# Reshaping a nanobody against a Cytophagales antitoxin protein

The target is a Cytophagales protein containing an antitoxin Xre/MbcA/ParS-like toxin-binding domain.

Target sequence: MNSYLYKLVVNQQHQANQLTMQVSIPQIMTALGGDSVVKRRVETTFDLIDLVNEGLPMQSVKFLQDNLGFSNRLMSHLLAISESTYQRRIRAKSSLTKDETEKVISLSELYAKGIDILGSPEKFHYWLDSPNYALGNRKPIDLLNSTVGRQEAMEILFRIQYGIYS

The site is a mostly helical surface with short connecting loops, and the binder is a 119-residue nanobody (VHH).

Starting nanobody: EVQLLESGGGEVQPGGSLRLSCAASGFTVSSAVVSWYRQAPGKQREWVSVILPGGAEFYAESVKGRFTISRDNAKNTLYLQMSSLRAEDTAVYYCAKRSVDESDTYSYWGQGTLVTVKP

Here is the predicted structure of the unmutated complex.
Amino acid sequence: MNSYLYKLVVNQQHQANQLTMQVSIPQIMTALGGDSVVKRRVETTFDLIDLVNEGLPMQSVKFLQDNLGFSNRLMSHLLAISESTYQRRIRAKSSLTKDETEKVISLSELYAKGIDILGSPEKFHYWLDSPNYALGNRKPIDLLNSTVGRQEAMEILFRIQYGIYS
Amino acid sequence: EVQLLESGGGEVQPGGSLRLSCAASGFTVSSAVVSWYRQAPGKQREWVSVILPGGAEFYAESVKGRFTISRDNAKNTLYLQMSSLRAEDTAVYYCAKRSVDESDTYSYWGQGTLVTVKP
Repeated sequence: MNSYLYKLVVNQQHQANQLTMQVSIPQIMTALGGDSVVKRRVETTFDLIDLVNEGLPMQSVKFLQDNLGFSNRLMSHLLAISESTYQRRIRAKSSLTKDETEKVISLSELYAKGIDILGSPEKFHYWLDSPNYALGNRKPIDLLNSTVGRQEAMEILFRIQYGIYS
Repeated sequence: EVQLLESGGGEVQPGGSLRLSCAASGFTVSSAVVSWYRQAPGKQREWVSVILPGGAEFYAESVKGRFTISRDNAKNTLYLQMSSLRAEDTAVYYCAKRSVDESDTYSYWGQGTLVTVKP
């Protein structure tokens, strides 16, 4: 089989597997603190849509922050709010806006997939902080503040999973 | 101030067991990413194990099945139970707290505790 044709076949299987191997809703919810933090049952995509419309509690953001080991400055930057606003919302136990909730869910997907594909939190954090040739020698962590950037980071992880790229 | 203090190192025969402790202050162990690392003489420091806030445990391949990480939240202390020790496990063992700020990554480190597995 020609090397090019083999890569095309692997890419087609990759897309099909992506539909069946998406980050599961249980993995997302575990990354957000599970039942102890999110007090509604989230089992289906429609439940997740409802959660986005309601807004996540700030405790879910704090739990994700703690699992990532990210500072308040970094988390607030990723949510596109000031550090003082972030801290105030934590103290007030506020709910996130819809846009903020979507960012947090996207980060939780990346975290869960990164741990799963790379095998450990240590390997995930090393990868986040390492310049990556496919990103023009940018670090994946520097891309997390935008939807496009998080999507690019996720694409790299997907390629690593199927042995196409690191 | 974040401080980490390792203890429990010592000399042990091959196949033996030791339990390392990491007493933490300045932060809550159950809300942080706190890992065990080790550094053998003349080698680079290597990651050994981590327990996440949610309780998930991860291990380097070289120690899986032999080492168990745990924590006691009441004592704010992290543990590493080491069993079936081998000569290649001889190292200074450190615990470390992950702290990431934007494009910079850093960890707080303890002073280390020496584990020597006698030949």

Numbering runs sequentially along each chain, without an antibody scheme. All structures and binding outcomes here are computed, not measured.

One side of the site runs from target F63 to H77, includes the G69/F70/S71 loop, and meets all three CDRs. The other centers on target S120, P121 and E122, which face CDR2 and the nanobody's framework residues Y37 and W47. Each design is built on and compared with the current lead, initially the starting nanobody.

## Design 1: P53->N and G54->L

Together, the CDR2 substitutions P53->N and G54->L are predicted to be strongly deleterious. In the lead, P53 rests against target D66 and N67, while G54 grazes target F63 and N67. The variant has no reliable pose. Replacing both a rigid proline and a flexible glycine may reshape the turn, though either change could be responsible.

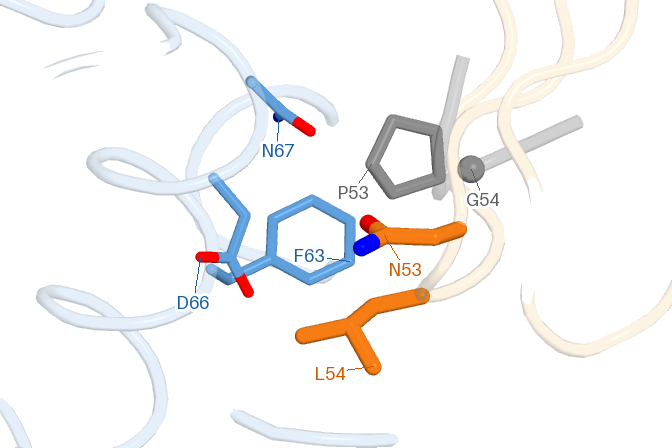
P53->N and G54->L beside target F63, D66 and N67, with old side chains gray, new ones orange and target residues blue. The close-ups each come from a single predicted structure, whose polar contacts are dashed; the text follows the consensus of the predictions, so the two can differ.

## Design 2: V33->H and V100->Q

Pairing V33->H in CDR1 with V100->Q in CDR3 is predicted to be neutral, so the lead stays. Position 33 trades packing on target N67 for a hydrogen bond to its backbone, and both H33 and binder R98 pick up target G69.

Q100 keeps the backbone hydrogen bonds to target G69 and S71, while its packing shifts from G69, F70 and L74 to F70 and I141. Reliance on the main chain may explain this tolerance.

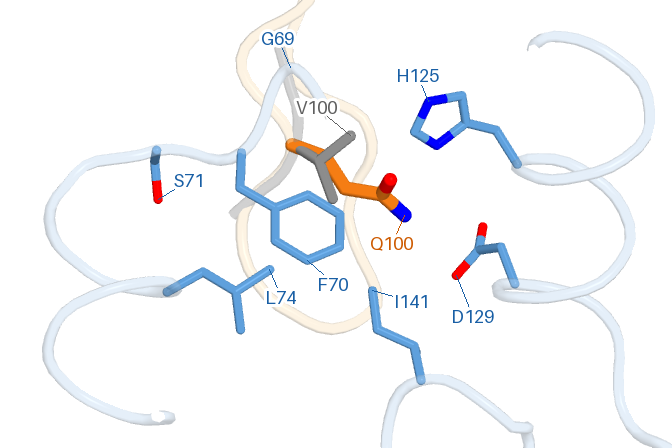
V100->Q among target G69, F70, S71, L74 and I141.

## Design 3: L52->V

The prediction for L52->V alone, in CDR2, is strongly deleterious. L52 lies against target P121, and with valine the complex cannot be placed confidently. Both side chains are hydrophobic, but the shorter, beta-branched valine probably fails to reach the proline ring or support the loop.

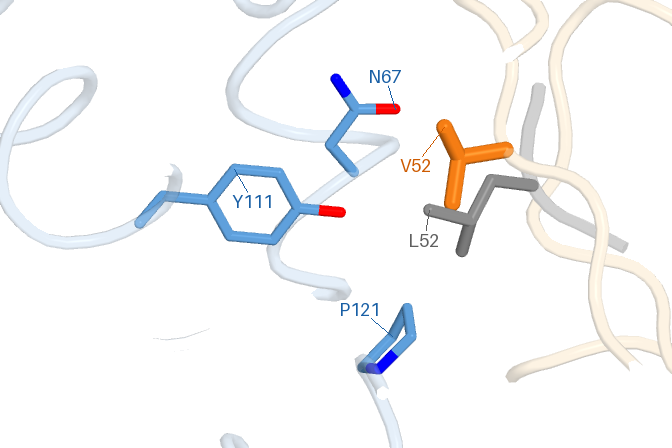
L52->V near target N67, Y111 and P121.

## Design 4: V33->P

V33->P in CDR1 is predicted to be neutral and is not adopted here. Packing moves from target N67 to G69, and binder D101 loses its salt bridge to target R73. Proline seems to fit as another compact nonpolar residue, without a net advantage.

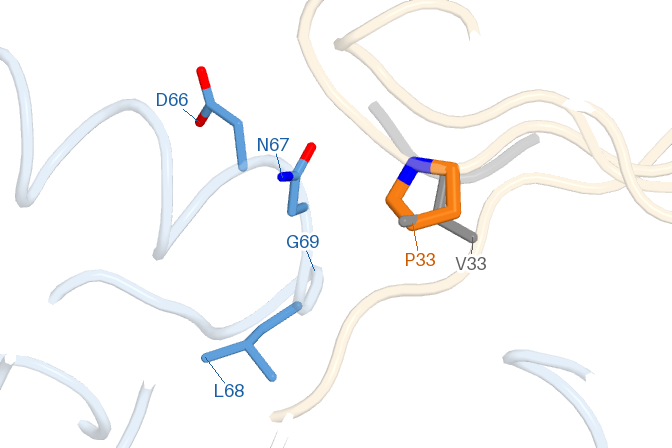
V33->P beside target D66, N67, L68 and G69.

## Design 5: R98->H and S103->K

In CDR3, R98->H with S103->K is predicted to be highly deleterious. The lead's R98 leans on target H125, and its S103 hydrogen-bonds to target D142. No dependable pose emerges afterward. Histidine may lack arginine's reach, or lysine may be too long to replace serine, even beside an acidic partner.

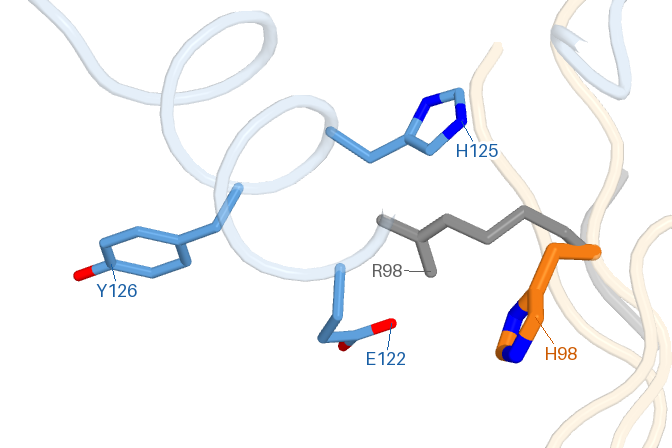
R98->H overlaid on the earlier design's pose, near target E122, H125 and Y126.

## Design 6: R98->K and S99->G

A strongly deleterious result is predicted for R98->K plus S99->G in CDR3. Beforehand, R98 contacts target H125 and S99 only brushes target G69; afterward, the binding mode is uncertain. Lysine preserves the charge, so the cost may come from losing arginine's flat guanidinium group, or from glycine loosening the loop.

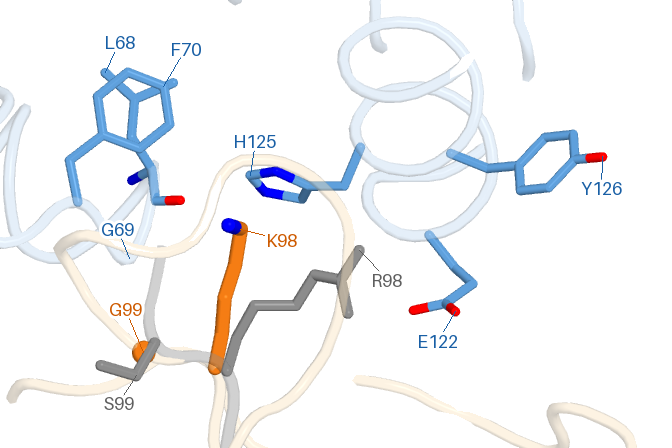
R98->K and S99->G overlaid on the earlier design's pose, near target G69, E122 and H125.

## Design 7: F58->M and S103->L

Combining F58->M in CDR2 with S103->L in CDR3 is predicted to be severely deleterious. F58 covers target I115, S120 and P121 in the lead, whereas the variant finds no convincing placement. Methionine lacks the aromatic face, and leucine cannot reproduce serine's hydrogen bond to target D142. Either loss could matter.

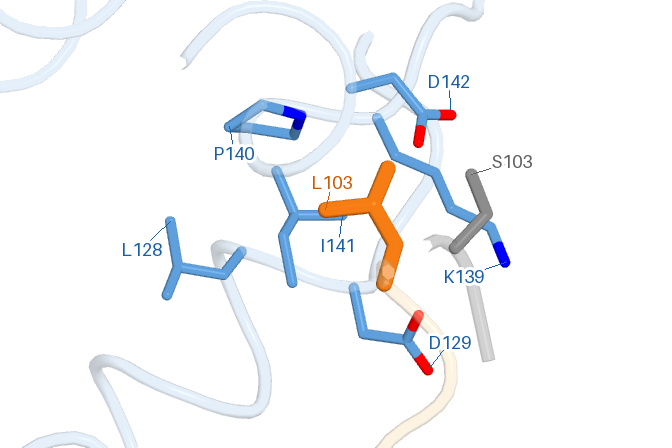
S103->L overlaid on the earlier design's pose, near target D129, I141 and D142.

## Design 8: V33->P and E102->L

V33->P in CDR1 with E102->L in CDR3 is predicted to be beneficial, and this becomes the current lead. Where E102 touches only target R73, L102 packs against R73, L74 and H77. P33 contacts target N67 as valine does, and binder V100 loses its packing on target G69.

Since V33->P alone is neutral, leucine is the likely source of the gain. It plausibly suits the nonpolar surface offered by the target's leucine, histidine ring and arginine stem.

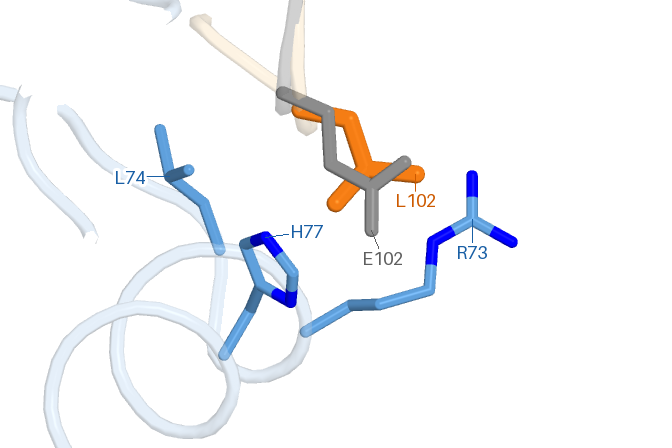
E102->L beside target R73, L74 and H77.

## Design 9: L52->V and D101->R

On the new lead, L52->V in CDR2 plus D101->R in CDR3 is predicted to be strongly deleterious. D101 hydrogen-bonds to target S71 and forms a salt bridge with R73, so arginine would bring like charges together. However, the variant has no trustworthy pose, and shortening L52 beside target P121 could explain the result by itself, as in design 3.

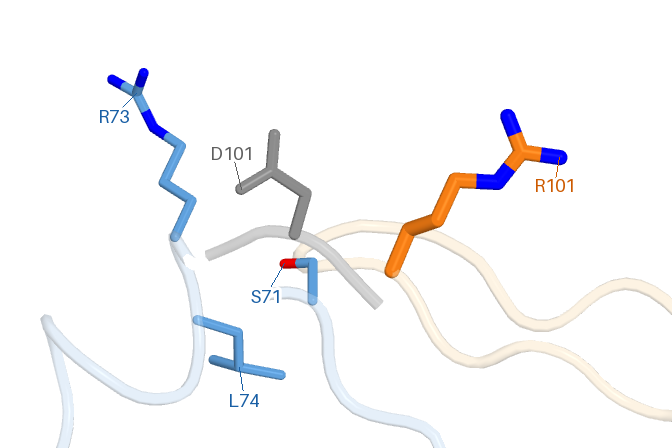
D101->R near target S71, R73 and L74.

## Design 10: R98->Y and L102->P

The CDR3 pair R98->Y and L102->P is predicted to be deleterious by a wide margin. In the current lead, R98 forms a salt bridge with target E122 besides touching H125. Tyrosine cannot supply that charge, and proline may bend the loop away from target R73, L74 and H77. With no reliable pose, both remain inferences.

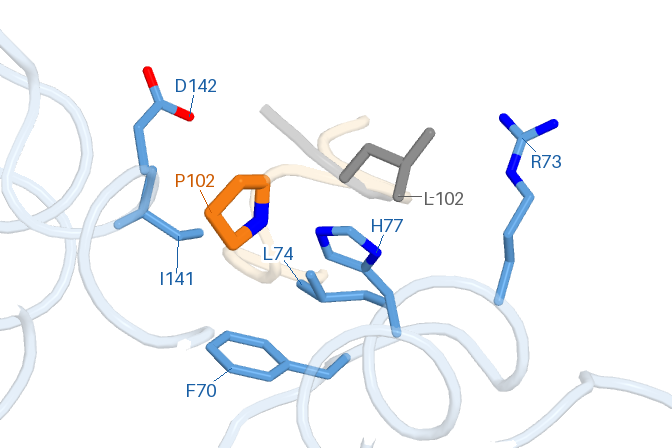
L102->P overlaid on the earlier design's pose, near target F70, R73, L74 and H77.

## Design 11: P33->Q and L102->E

P33->Q in CDR1, together with the CDR3 reversion L102->E, is predicted to be deleterious. Q33 replaces packing on target N67 with hydrogen bonds to the N67 backbone and H125, and binder V100 regains packing on target G69. E102, however, keeps only target R73. The added hydrogen bonds apparently do not make up for losing target L74 and H77, although glutamine may carry its own cost.

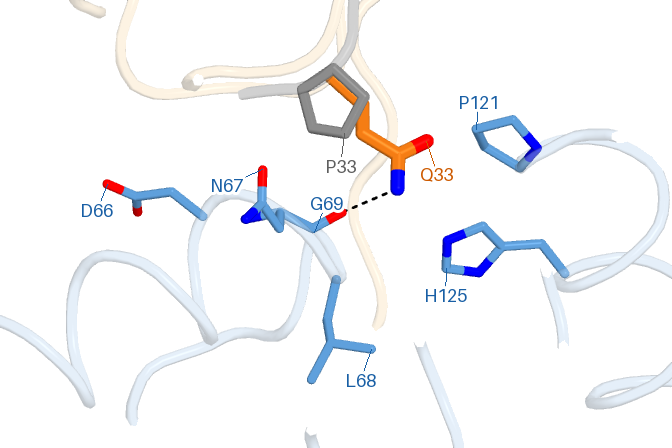
P33->Q among target N67, G69, P121 and H125.

## Design 12: G54->S

The single CDR2 substitution G54->S is predicted to be beneficial and joins the lead. Glycine hardly reaches target F63 and N67, whereas serine packs against F63 and hydrogen-bonds to N67 through both backbone and side chain. Binder P33 shifts from target N67 to G69. A small hydroxyl-bearing residue seems well matched to a tight space beside an amide.

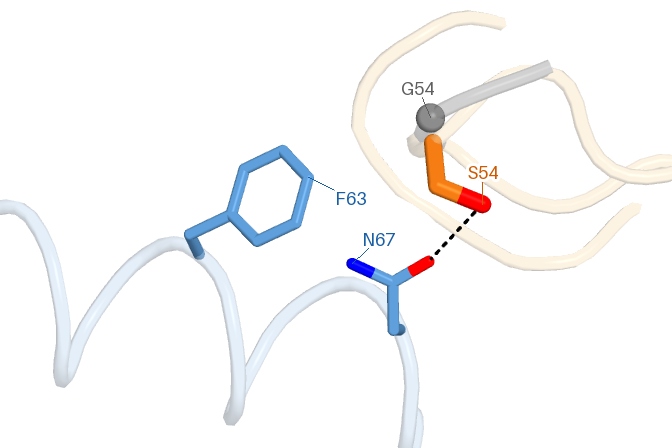
G54->S beside target F63 and N67.

## Design 13: L52->F and D101->E

For L52->F in CDR2 with D101->E in CDR3, the prediction is strongly deleterious. The lead uses these positions to contact target P121 and the S71/R73 pair, respectively, and the variant cannot be positioned with confidence. Both substitutions keep the general chemistry but add size, suggesting that at least one position needs a close fit.

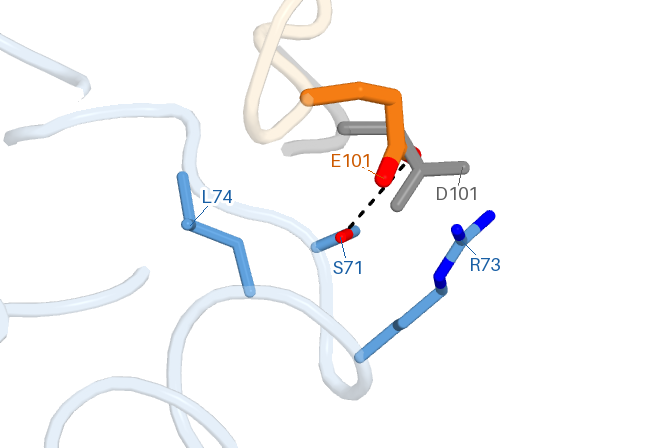
D101->E near target S71, R73 and L74.

## Design 14: S31->K and F58->Y

S31->K in CDR1 and F58->Y in CDR2 are jointly predicted to be beneficial, and both are carried forward. Position 31 still only skims target D66, Y58 keeps the ring's packing on target I115 and P121, and binder V100 recovers packing on target G69.

These contacts do not clearly explain the gain. Lysine might be attracted to target D66 at a distance, but neither substitution is tested alone.

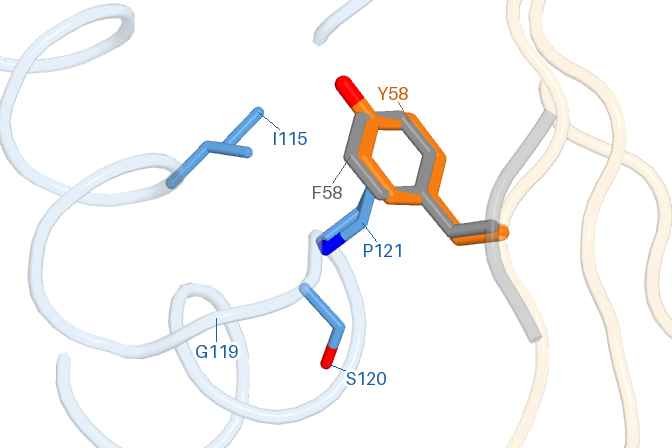
F58->Y beside target I115, G119, S120 and P121.

## Design 15: P53->Y and T105->N

Adding P53->Y in CDR2 and T105->N in CDR3 is predicted to be strongly deleterious. Y53 keeps target D66 and N67 and adds F63, while N105 turns a marginal contact with target D129 into packing and a hydrogen bond. Meanwhile, binder S54 loses a hydrogen bond to target N67, and V100 loses packing on target G69. Removing proline may disturb the CDR2 turn, which also fits design 1, though neither design isolates it.

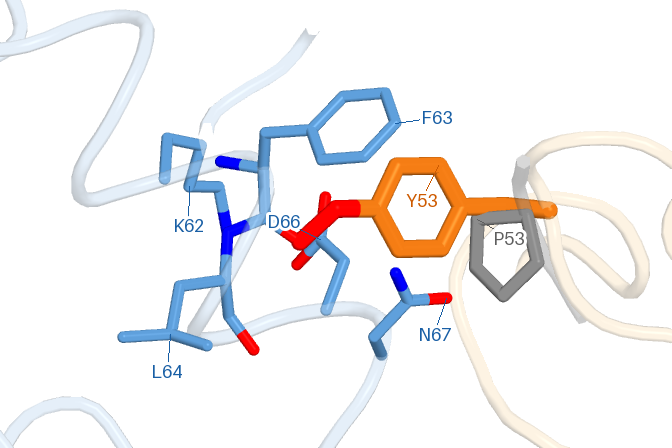
P53->Y near target F63, D66 and N67.

## The final design and what this target wants

The best overall is design 14, carrying S31->K, V33->P, G54->S, F58->Y and E102->L. It is predicted to be far better than the start, with a confidently modelled interface.

Final nanobody: EVQLLESGGGEVQPGGSLRLSCAASGFTVSKAPVSWYRQAPGKQREWVSVILPSGAEYYAESVKGRFTISRDNAKNTLYLQMSSLRAEDTAVYYCAKRSVDLSDTYSYWGQGTLVTVKP

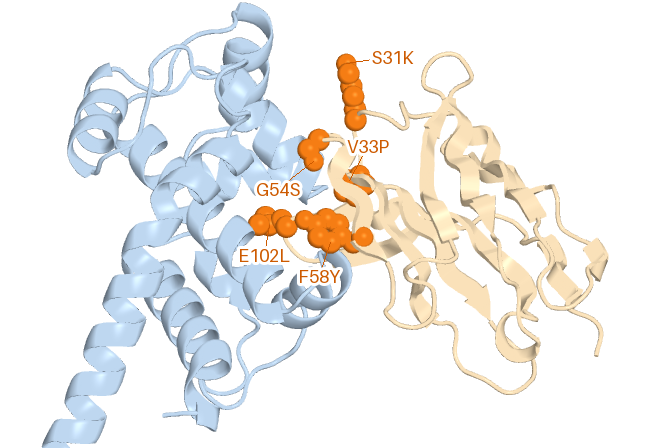
The whole final complex, with the target pale blue, the binder pale orange and side chains that differ from the start as orange spheres.

Around target P121 and I115, the predictions favor a hydrophobic cover of binder V50, leucine at 52 and an aromatic ring at 58. Target E122 is met by binder Y37, W47 and R98, with the arginine also resting on target H125. Near target F63 and N67, proline at 53 followed by a small hydrogen-bonding serine is preferred.

In CDR3, the favored arrangement pairs the backbone of position 100 with target G69 and S71, keeps D101 beside target S71, and places leucine at 102 against target R73, L74 and H77. Binder positions 33 and 100 appear to allow some side-chain variety.

The predictions argue most directly against shortening L52. Paired substitutions also caution against enlarging it, replacing P53, R98 or D101, and putting glutamate or proline at 102.